# Substitutions in a minibinder against a VapC9 PIN-like domain-containing protein

The target was the VapC9 PIN-like domain-containing protein from unclassified Candidatus Micrarchaeota.

Target sequence, possibly one domain of the protein: MLDTNFLLLPFERRIDVFEGVERLLEEPVQFVVLKECLDEARASRLFKSVEAMVAKKARVVSAGKGKPDDLILSWAKENGAVVCTADARLRIRLKKLGVPVILLKGESRLDFA

Starting sequence of the 79-residue minibinder: SRLDRMKPRAMRLLVKVHALGKQILAAKGKDKALIKAFLKYSKKFRKVAKKLLRDPQLRGLYNLVKENYKMQKRAYKRL

The predicted pose of the binder on its target:
């Protein structure tokens, strides 16, 4: 499961986040993106590129009403998902629930938080 | 180092345990094969994580998985 900022990394940092996650997990992965996070990316000039990438690489799901961070946390807990996020506040909340978190360490390496 | 490689291995096992736990709930605890797989990966996780208990994150996860293991082992025996 990828948050909005992770969706921007391929275009901002030239990092293939999908390949990077599969390499870290050492298996094929079903990628999930909340519609609410994808909608948040509409504010970026990169939105059309992000939308096209997500359509090819991930399943888009809707988690209902609420702030994207709250929806990420509830969906990941209910569905047993791994969360990809750079947001320190969200990471702390996810760790308290025992949800595995993947982040960017340094300039280019995906790793577990 | 050897310990540096063990954290990713433990976390990959945790990913399996977490996903299996949710699949068990979706099957309402009635799928014996799901519970058996959960017990297997939980045990593998704990063996690796036991070597990493100086890390507070891994210690917390070790204890959480240990408690969930006990619960699911009891549930498995009833099936």
């Amino acid at each position: 499961m990828l948050d909005t900022n992770f969706l921007l990394l391929p275009f901002e940092r030239r990092i293939d986040v999908f390949e990077g996650v599969e390499r870290l997990l050492e298996e094929p992965v079903q990628f999930v993106v909340l519609k609410e996070c994808l909608d948040e990316a509409r504010a970026s000039r990169l939105f059309k590129s992000v939308e096209a990438m997500v359509a090819k690489k991930a399943r888009v799901v809707s988690a209902g009403k609420g702030k994207p961070d709250d929806l990420i946390l509830s969906w990941a807990k209910e569905n047993g998902a791994v969360v990809c996020t750079a947001d320190a506040r969200l990471r702390i909340r996810l760790k308290k629930l025992g949800v595995p978190v993947i982040l960017l360490k340094g300039e280019s390496r995906l790793d577990f938080a | 180092s050897r310990l540096d490689r063990m954290k990713p291995r433990a976390m990959r096992l945790l990913v399996k345990v977490h996903a299996l736990g949710k699949q068990i709930l979706a099957a309402k605890g009635k799928d014996k094969a799901l519970i058996k797989a959960f017990l297997k990966y939980s045990k593998k996780f704990r063996k690796v994580a036991k070597k990493l208990l100086r890390d507070p994150q891994l210690r917390g996860l070790y204890n959480l998985v240990k408690e969930n293991y006990k619960m699911q082992k009891r549930a498995y025996k009833r099936l």

All structures and binding outcomes described here were predicted by computation, and none was measured in an experiment.

## Round 1: Pro8→Arg

Pro8→Arg, in the binder's first helix, was favored by the calculation and became the running best. The proline had only grazed target Phe112. The arginine lay against target Leu24, Asp111 and Phe112 and formed a salt bridge with Asp111, although it also approached the like charge of target Arg109. The new charge pair and broader contact probably outweighed that repulsion, and removing a proline may also have helped the helix.

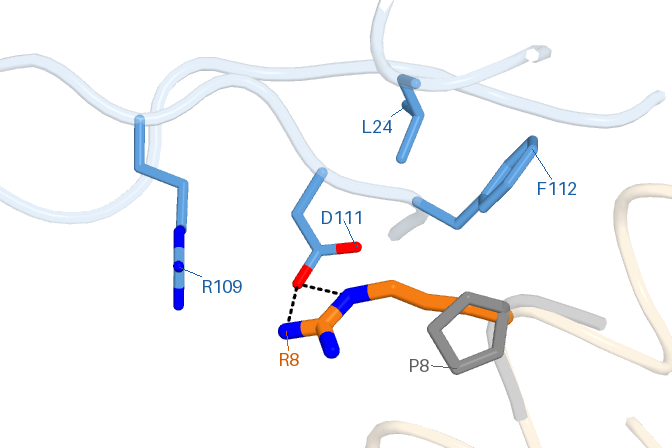
Binder Pro8→Arg, with the old side chain in gray, the new one in orange, and target Leu24, Arg109, Asp111 and Phe112 in blue. Throughout, dashed lines are the polar contacts of just the one model drawn; the discussion ignores those that don't recur across predictions.

## Round 2: Leu25→Arg

Leu25→Arg was predicted to stabilize the complex greatly and was carried forward alongside Arg8. The leucine, farther along the first helix, had made no lasting contact with the target, whereas the arginine hydrogen-bonded to the backbone of target Lys77 and Glu78. These residues lie near the end of a helix, where exposed carbonyl oxygens can suit a long, positively charged donor.

Nearby, binder His18 gained backbone hydrogen bonds to target Ala76 and Ala81, while binder Lys22 lost its bond to target Lys77. The benefit may have come from this whole rearrangement.

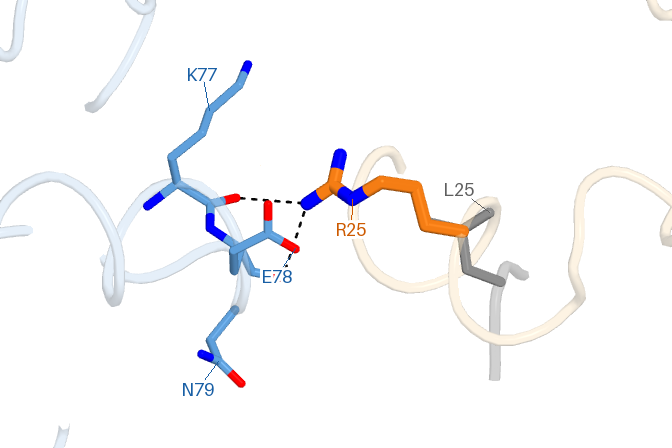
Binder Leu25→Arg with target Lys77, Glu78 and Asn79.

## Round 3: Arg25→Val

The Arg25→Val variant ranked lower than the running best and was not kept. Valine, short and without a side-chain donor, lost the hydrogen bonds to target Lys77 and Glu78 and found no stable partner. Binder Lys22 recovered its bond to the target Lys77 backbone, but this apparently did not compensate.

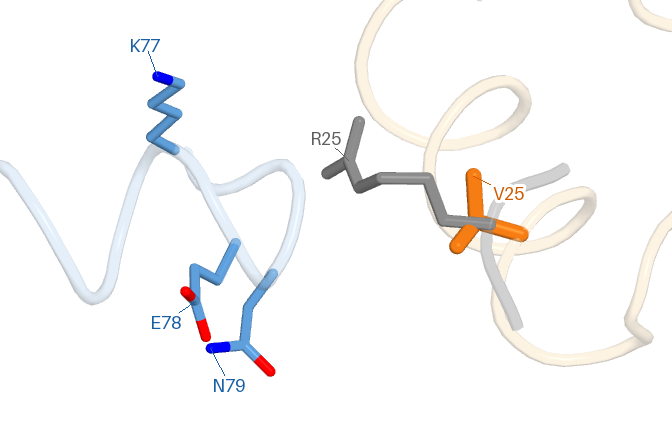
Binder Arg25→Val beside target Lys77, Glu78 and Asn79.

## Round 4: Lys7→Ser

Lys7→Ser, in the first helix, left the ranking essentially unchanged, and Lys7 stayed. The lysine had hydrogen-bonded to the backbone of target Ala113 while sitting near the positive charge of target Lys105. Serine had no persistent target contact, so the loss of a bond and the relief of a repulsion may have cancelled, or both may have been minor.

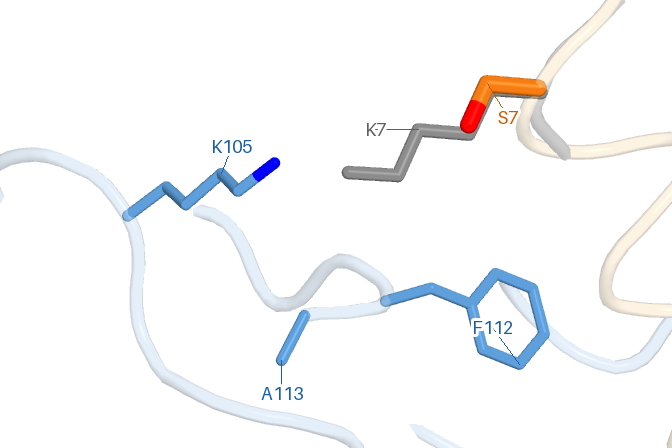
Binder Lys7→Ser with target Lys105, Phe112 and Ala113.

## Round 5: Leu64→Gln

The calculation neither favored nor disfavored Leu64→Gln, in the binder's third helix, and the running best stood. Leucine had rested against target Leu97, whereas glutamine only brushed target Lys77, Leu97 and Gly98. Elsewhere, binder His18 lost its backbone hydrogen bonds, while binder Lys22 and Gln57 gained bonds to target Asn79 and Ala113, respectively. The hydrophobic contact at position 64 seemed to contribute little.

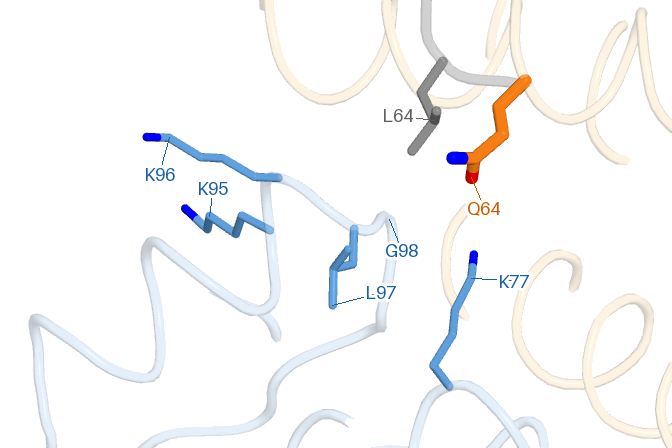
Binder Leu64→Gln near target Lys77, Lys95, Lys96, Leu97 and Gly98.

## Round 6: His18→Trp

His18→Trp ranked about level with the running best and was not adopted. From the first helix, histidine had hydrogen-bonded to the backbone of target Ala76 and Ala81 and touched target Lys77, Gly80, Val99 and Pro100. Tryptophan kept the Gly80 and Pro100 contacts and bonded instead to the backbone of target Gly98. Several neighboring contacts also shifted, and the exchange appeared to be roughly even.

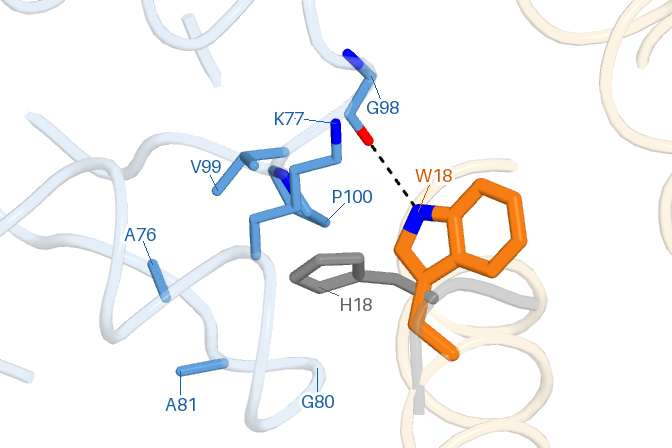
Binder His18→Trp among target Ala76, Gly80, Ala81, Gly98 and Pro100.

## Round 7: His18→Tyr

Predicted stability was likewise little altered by His18→Tyr, so histidine remained. Like tryptophan, tyrosine lay against target Gly80 and Pro100 and traded the bonds to target Ala76 and Ala81 for one to the Gly98 backbone. Together, these variants suggested that an aromatic ring with a hydrogen-bonding group suited this site across a range of sizes.

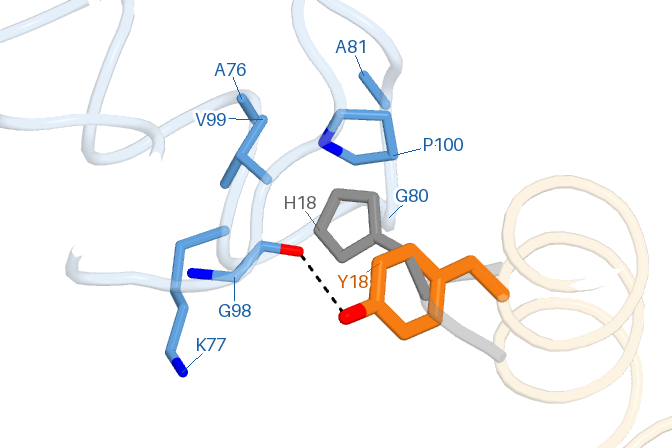
Binder His18→Tyr among target Ala76, Gly80, Ala81, Gly98 and Pro100.

## Round 8: Arg25→Ser

Arg25→Ser was strongly disfavored by the calculation and was dropped. The backbone bonds to target Lys77 and Glu78 disappeared, and serine made no lasting contact in their place. Its hydroxyl can donate a hydrogen bond but probably could not span the gap. Leucine, valine and serine had all failed to engage the target here, although their contacts did not explain why valine cost the least.

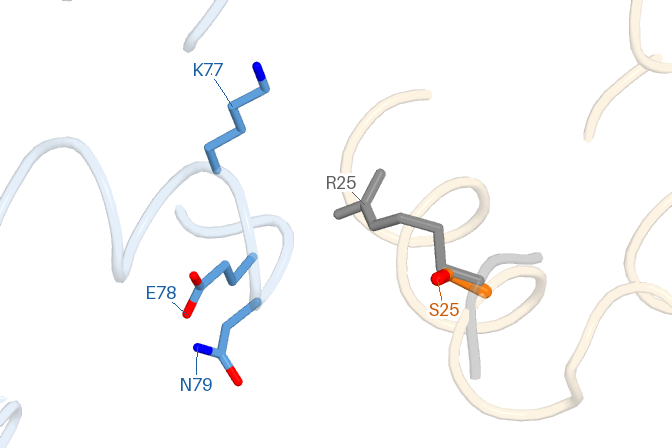
Binder Arg25→Ser with target Lys77, Glu78 and Asn79.

## Round 9: Arg8→Trp

With Arg8→Trp, the design ranked far lower, and arginine was retained. Tryptophan still touched target Phe112 and formed a hydrogen bond with target Asp111, but the salt bridge and the contact with target Leu24 were gone. A bulky, neutral donor appeared to be a poor replacement for a flexible cation beside this carboxylate.

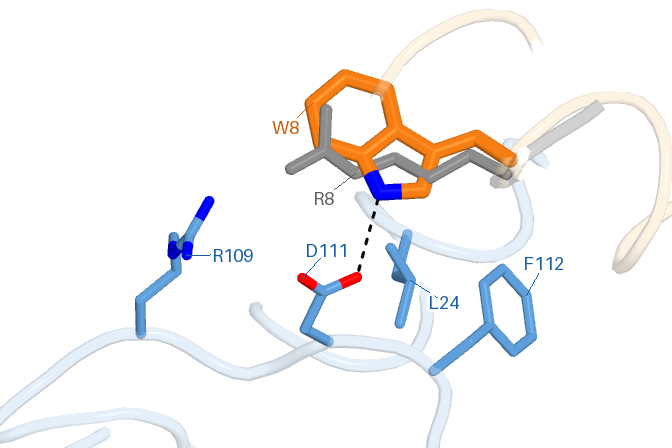
Binder Arg8→Trp beside target Leu24, Arg109, Asp111 and Phe112.

## Round 10: Arg8→Asn

Arg8→Asn was predicted to destabilize the complex and was set aside. The shorter, neutral side chain kept contact with target Phe112 but engaged neither Leu24 nor Asp111 of the target. It also removed the like-charge pairing with target Arg109, which suggested that arginine's favorable contacts were worth more than that repulsion cost.

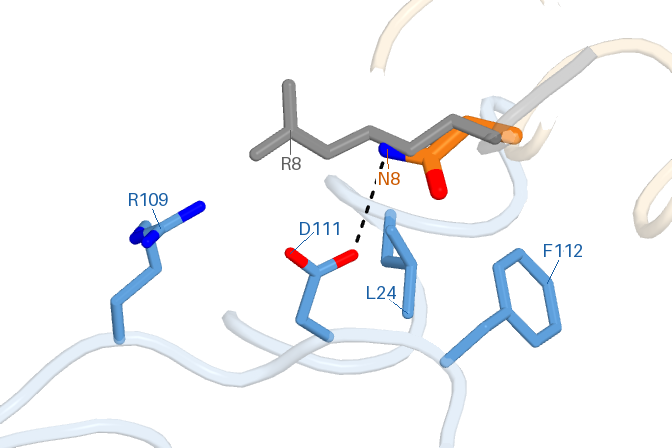
Binder Arg8→Asn with target Leu24, Arg109, Asp111 and Phe112.

## Round 11: Arg8→Asp

The calculation heavily disfavored the charge reversal Arg8→Asp, leaving the running best in place. Aspartate lost the contacts with target Leu24 and Phe112 and put a negative charge near target Asp111. Turning an attraction into a repulsion probably explained why it fared worse than asparagine, which is similar in size but uncharged.

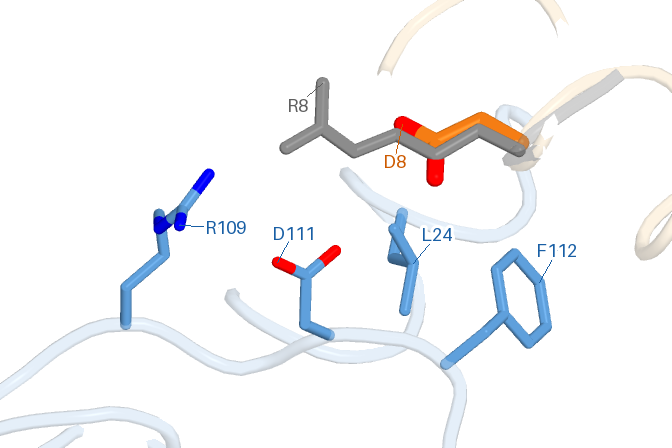
Binder Arg8→Asp near target Leu24, Arg109, Asp111 and Phe112.

## Round 12: Lys22→Leu

A large destabilization was predicted for Lys22→Leu, in the first helix, and it was not carried forward. Lysine had rested against Asn79 in a target loop, and leucine touched both that residue and target Gly80. Binder His18, however, lost its own contact with Gly80 and its bond to target Ala76. The branched side chain may have disturbed the fit of its neighbor against the loop.

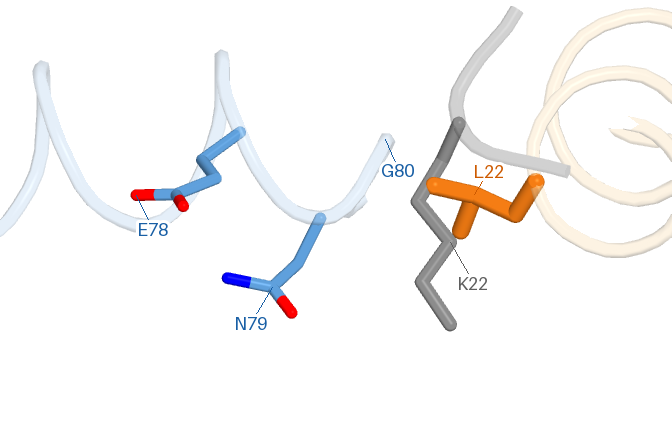
Binder Lys22→Leu with target Glu78, Asn79 and Gly80.

## Round 13: Leu64→Phe

Leu64→Phe made no appreciable difference to the ranking and was not kept. Phenylalanine preserved the contact with target Leu97 and extended it to Gly98. The larger hydrophobic surface brought no predicted gain, consistent with a peripheral role for this part of the third helix.

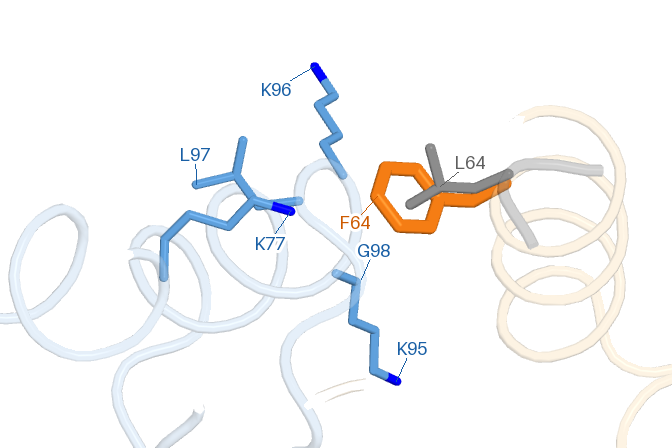
Binder Leu64→Phe beside target Lys77, Lys95, Lys96, Leu97 and Gly98.

## Round 14: Leu64→Ile

The Leu64→Ile variant also ranked alongside the running best, which kept its leucine. Isoleucine shifted the contact from target Leu97 to the flanking Lys96 and Gly98. Polar, aromatic and aliphatic side chains had now performed similarly at position 64, so the exact contact there seemed unimportant.

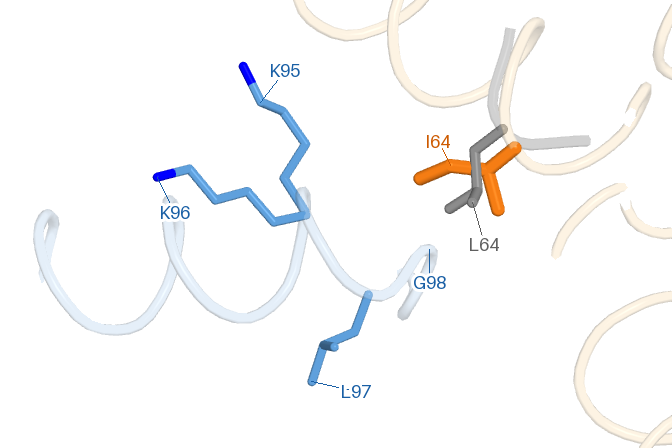
Binder Leu64→Ile with target Lys95, Lys96, Leu97 and Gly98.

## Round 15: Lys22→Asn

Lys22→Asn ranked lower and was rejected. Asparagine retained the contact with target Asn79, added a hydrogen bond to its backbone and touched target Gly80. In the third helix, binder Gln57 exchanged its bond to target Lys95 for one to target Ala113, and binder Leu64 parted from target Leu97. As with leucine at position 22, more contact with the loop did not yield a better prediction.

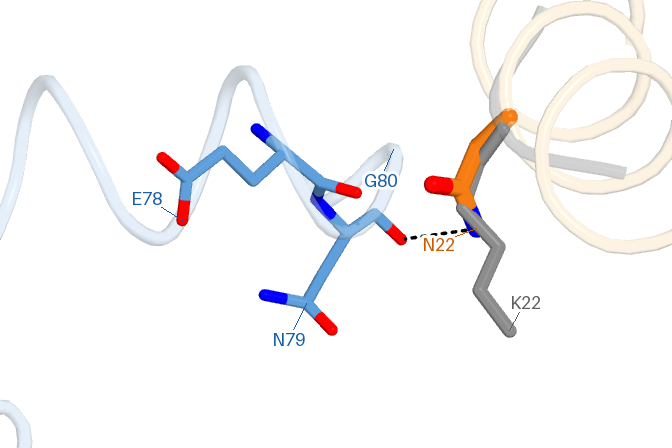
Binder Lys22→Asn near target Glu78, Asn79 and Gly80.

## Round 16: Leu14→Ala

The truncation Leu14→Ala, in the first helix, was disfavored by the calculation, so leucine stayed. It had sat against target Pro100, which alanine scarcely reached, and binder Leu64 also lost contact with target Leu97. Covering the nonpolar proline ring probably required more than a methyl group.

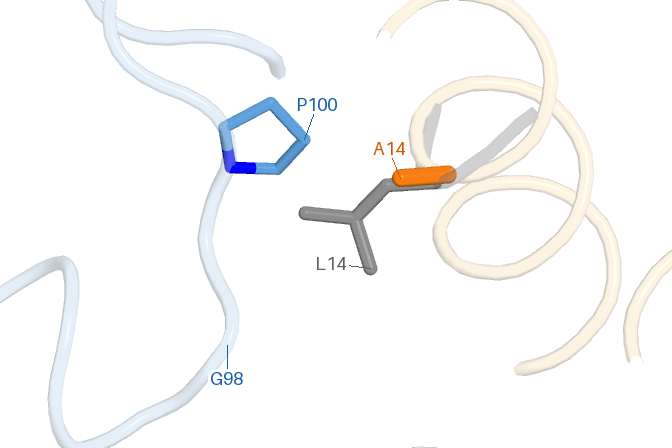
Binder Leu14→Ala with target Gly98 and Pro100.

## Round 17: Val15→Arg

Val15→Arg ranked far lower than the running best and was discarded. Valine, in the first helix, had fitted against a hydrophobic patch formed by target Val82, Pro100 and Phe112. The arginine variant could not be placed reliably on the target, so its contacts could not be interpreted. A long, charged side chain was presumably hard to bury in this nonpolar site.

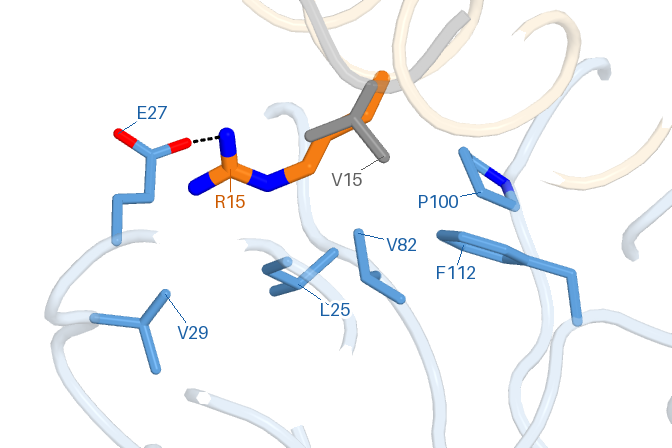
Binder Val15→Arg with target Leu25, Glu27, Val29, Val82, Pro100 and Phe112.

## Round 18: Lys22→Ala

Lys22→Ala was predicted to stabilize the complex and joined Arg8 and Arg25 in the running best. Alanine kept the contact with target Asn79. Binder Arg25 lost its bond to target Glu78 and binder Leu64 its contact with target Leu97, so the contacts alone did not explain the gain.

Alanine favors helices and takes up little room beside the target loop. Leucine and asparagine both branch at the same point in the side chain, and they may have been harder to accommodate than either a methyl group or a flexible lysine.

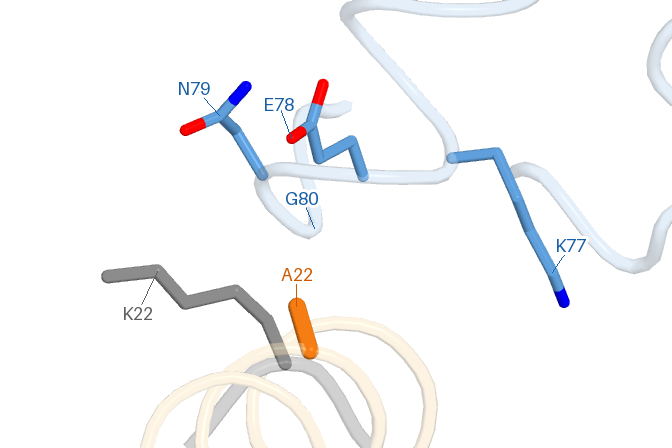
Binder Lys22→Ala beside target Lys77, Glu78, Asn79 and Gly80.

## Round 19: Lys7→Phe

The calculation was indifferent to Lys7→Phe, and the substitution was not retained. Phenylalanine gave up the hydrogen bond to target Ala113 and the like-charge approach to target Lys105, lying instead against target Phe112 and Ala113. Binder Leu64 also regained its contact with target Leu97. As with serine, quite different chemistry at position 7 appeared to matter little.

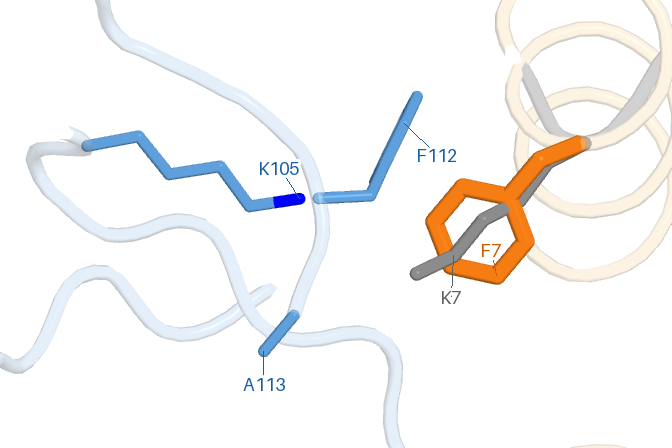
Binder Lys7→Phe with target Lys105, Phe112 and Ala113.

## Pro8→Arg + Lys22→Ala + Leu25→Arg

The best design overall carried Pro8→Arg + Lys22→Ala + Leu25→Arg. It ranked far higher than the starting design, and its interface was predicted with confidence.

Final sequence: SRLDRMKRRAMRLLVKVHALGAQIRAAKGKDKALIKAFLKYSKKFRKVAKKLLRDPQLRGLYNLVKENYKMQKRAYKRL

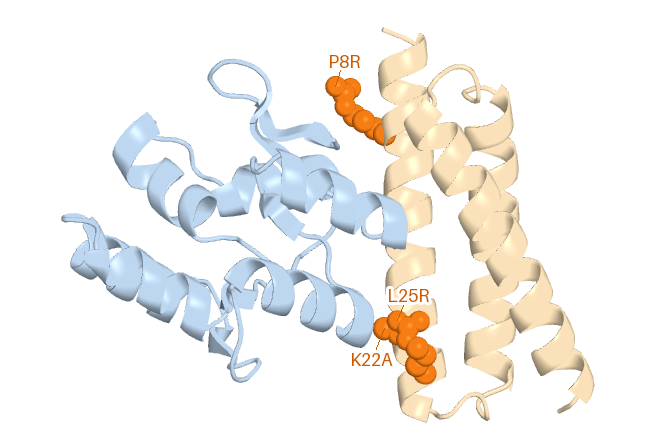
The whole final complex, with the target in pale blue, the binder in pale orange and the side chains that differ from the start as orange spheres.

## What the predictions favored against this target

The predictions favored an interface carried by the binder's first helix, with a hydrophobic center. Binder Met11, Leu14 and Val15 together covered target Val82, Pro100 and Phe112. Position 14 appeared to need a sizeable nonpolar side chain, and position 15 was far better served by compact valine than by arginine.

Arginine was preferred on either side of this center. At binder position 8 it paired with target Asp111, and at position 25 it reached the backbone of target Lys77. Binder position 18 accepted histidine, tyrosine or tryptophan, each offering a ring and a hydrogen bond to the target backbone, while position 22 did best with alanine against target Asn79. Binder Arg12 and Lys16 formed salt bridges with target Glu26 and Glu27, respectively, although they, like binder Met11, were never varied. Binder positions 7 and 64 tolerated every substitution tried.

The predictions argued against proline or neutral replacements at binder position 8, and especially against bulky tryptophan or a negative charge there. They also disfavored shrinking position 14, placing a large charged residue at position 15, using leucine or asparagine at position 22, and giving position 25 a side chain unable to reach and hydrogen-bond to the target backbone.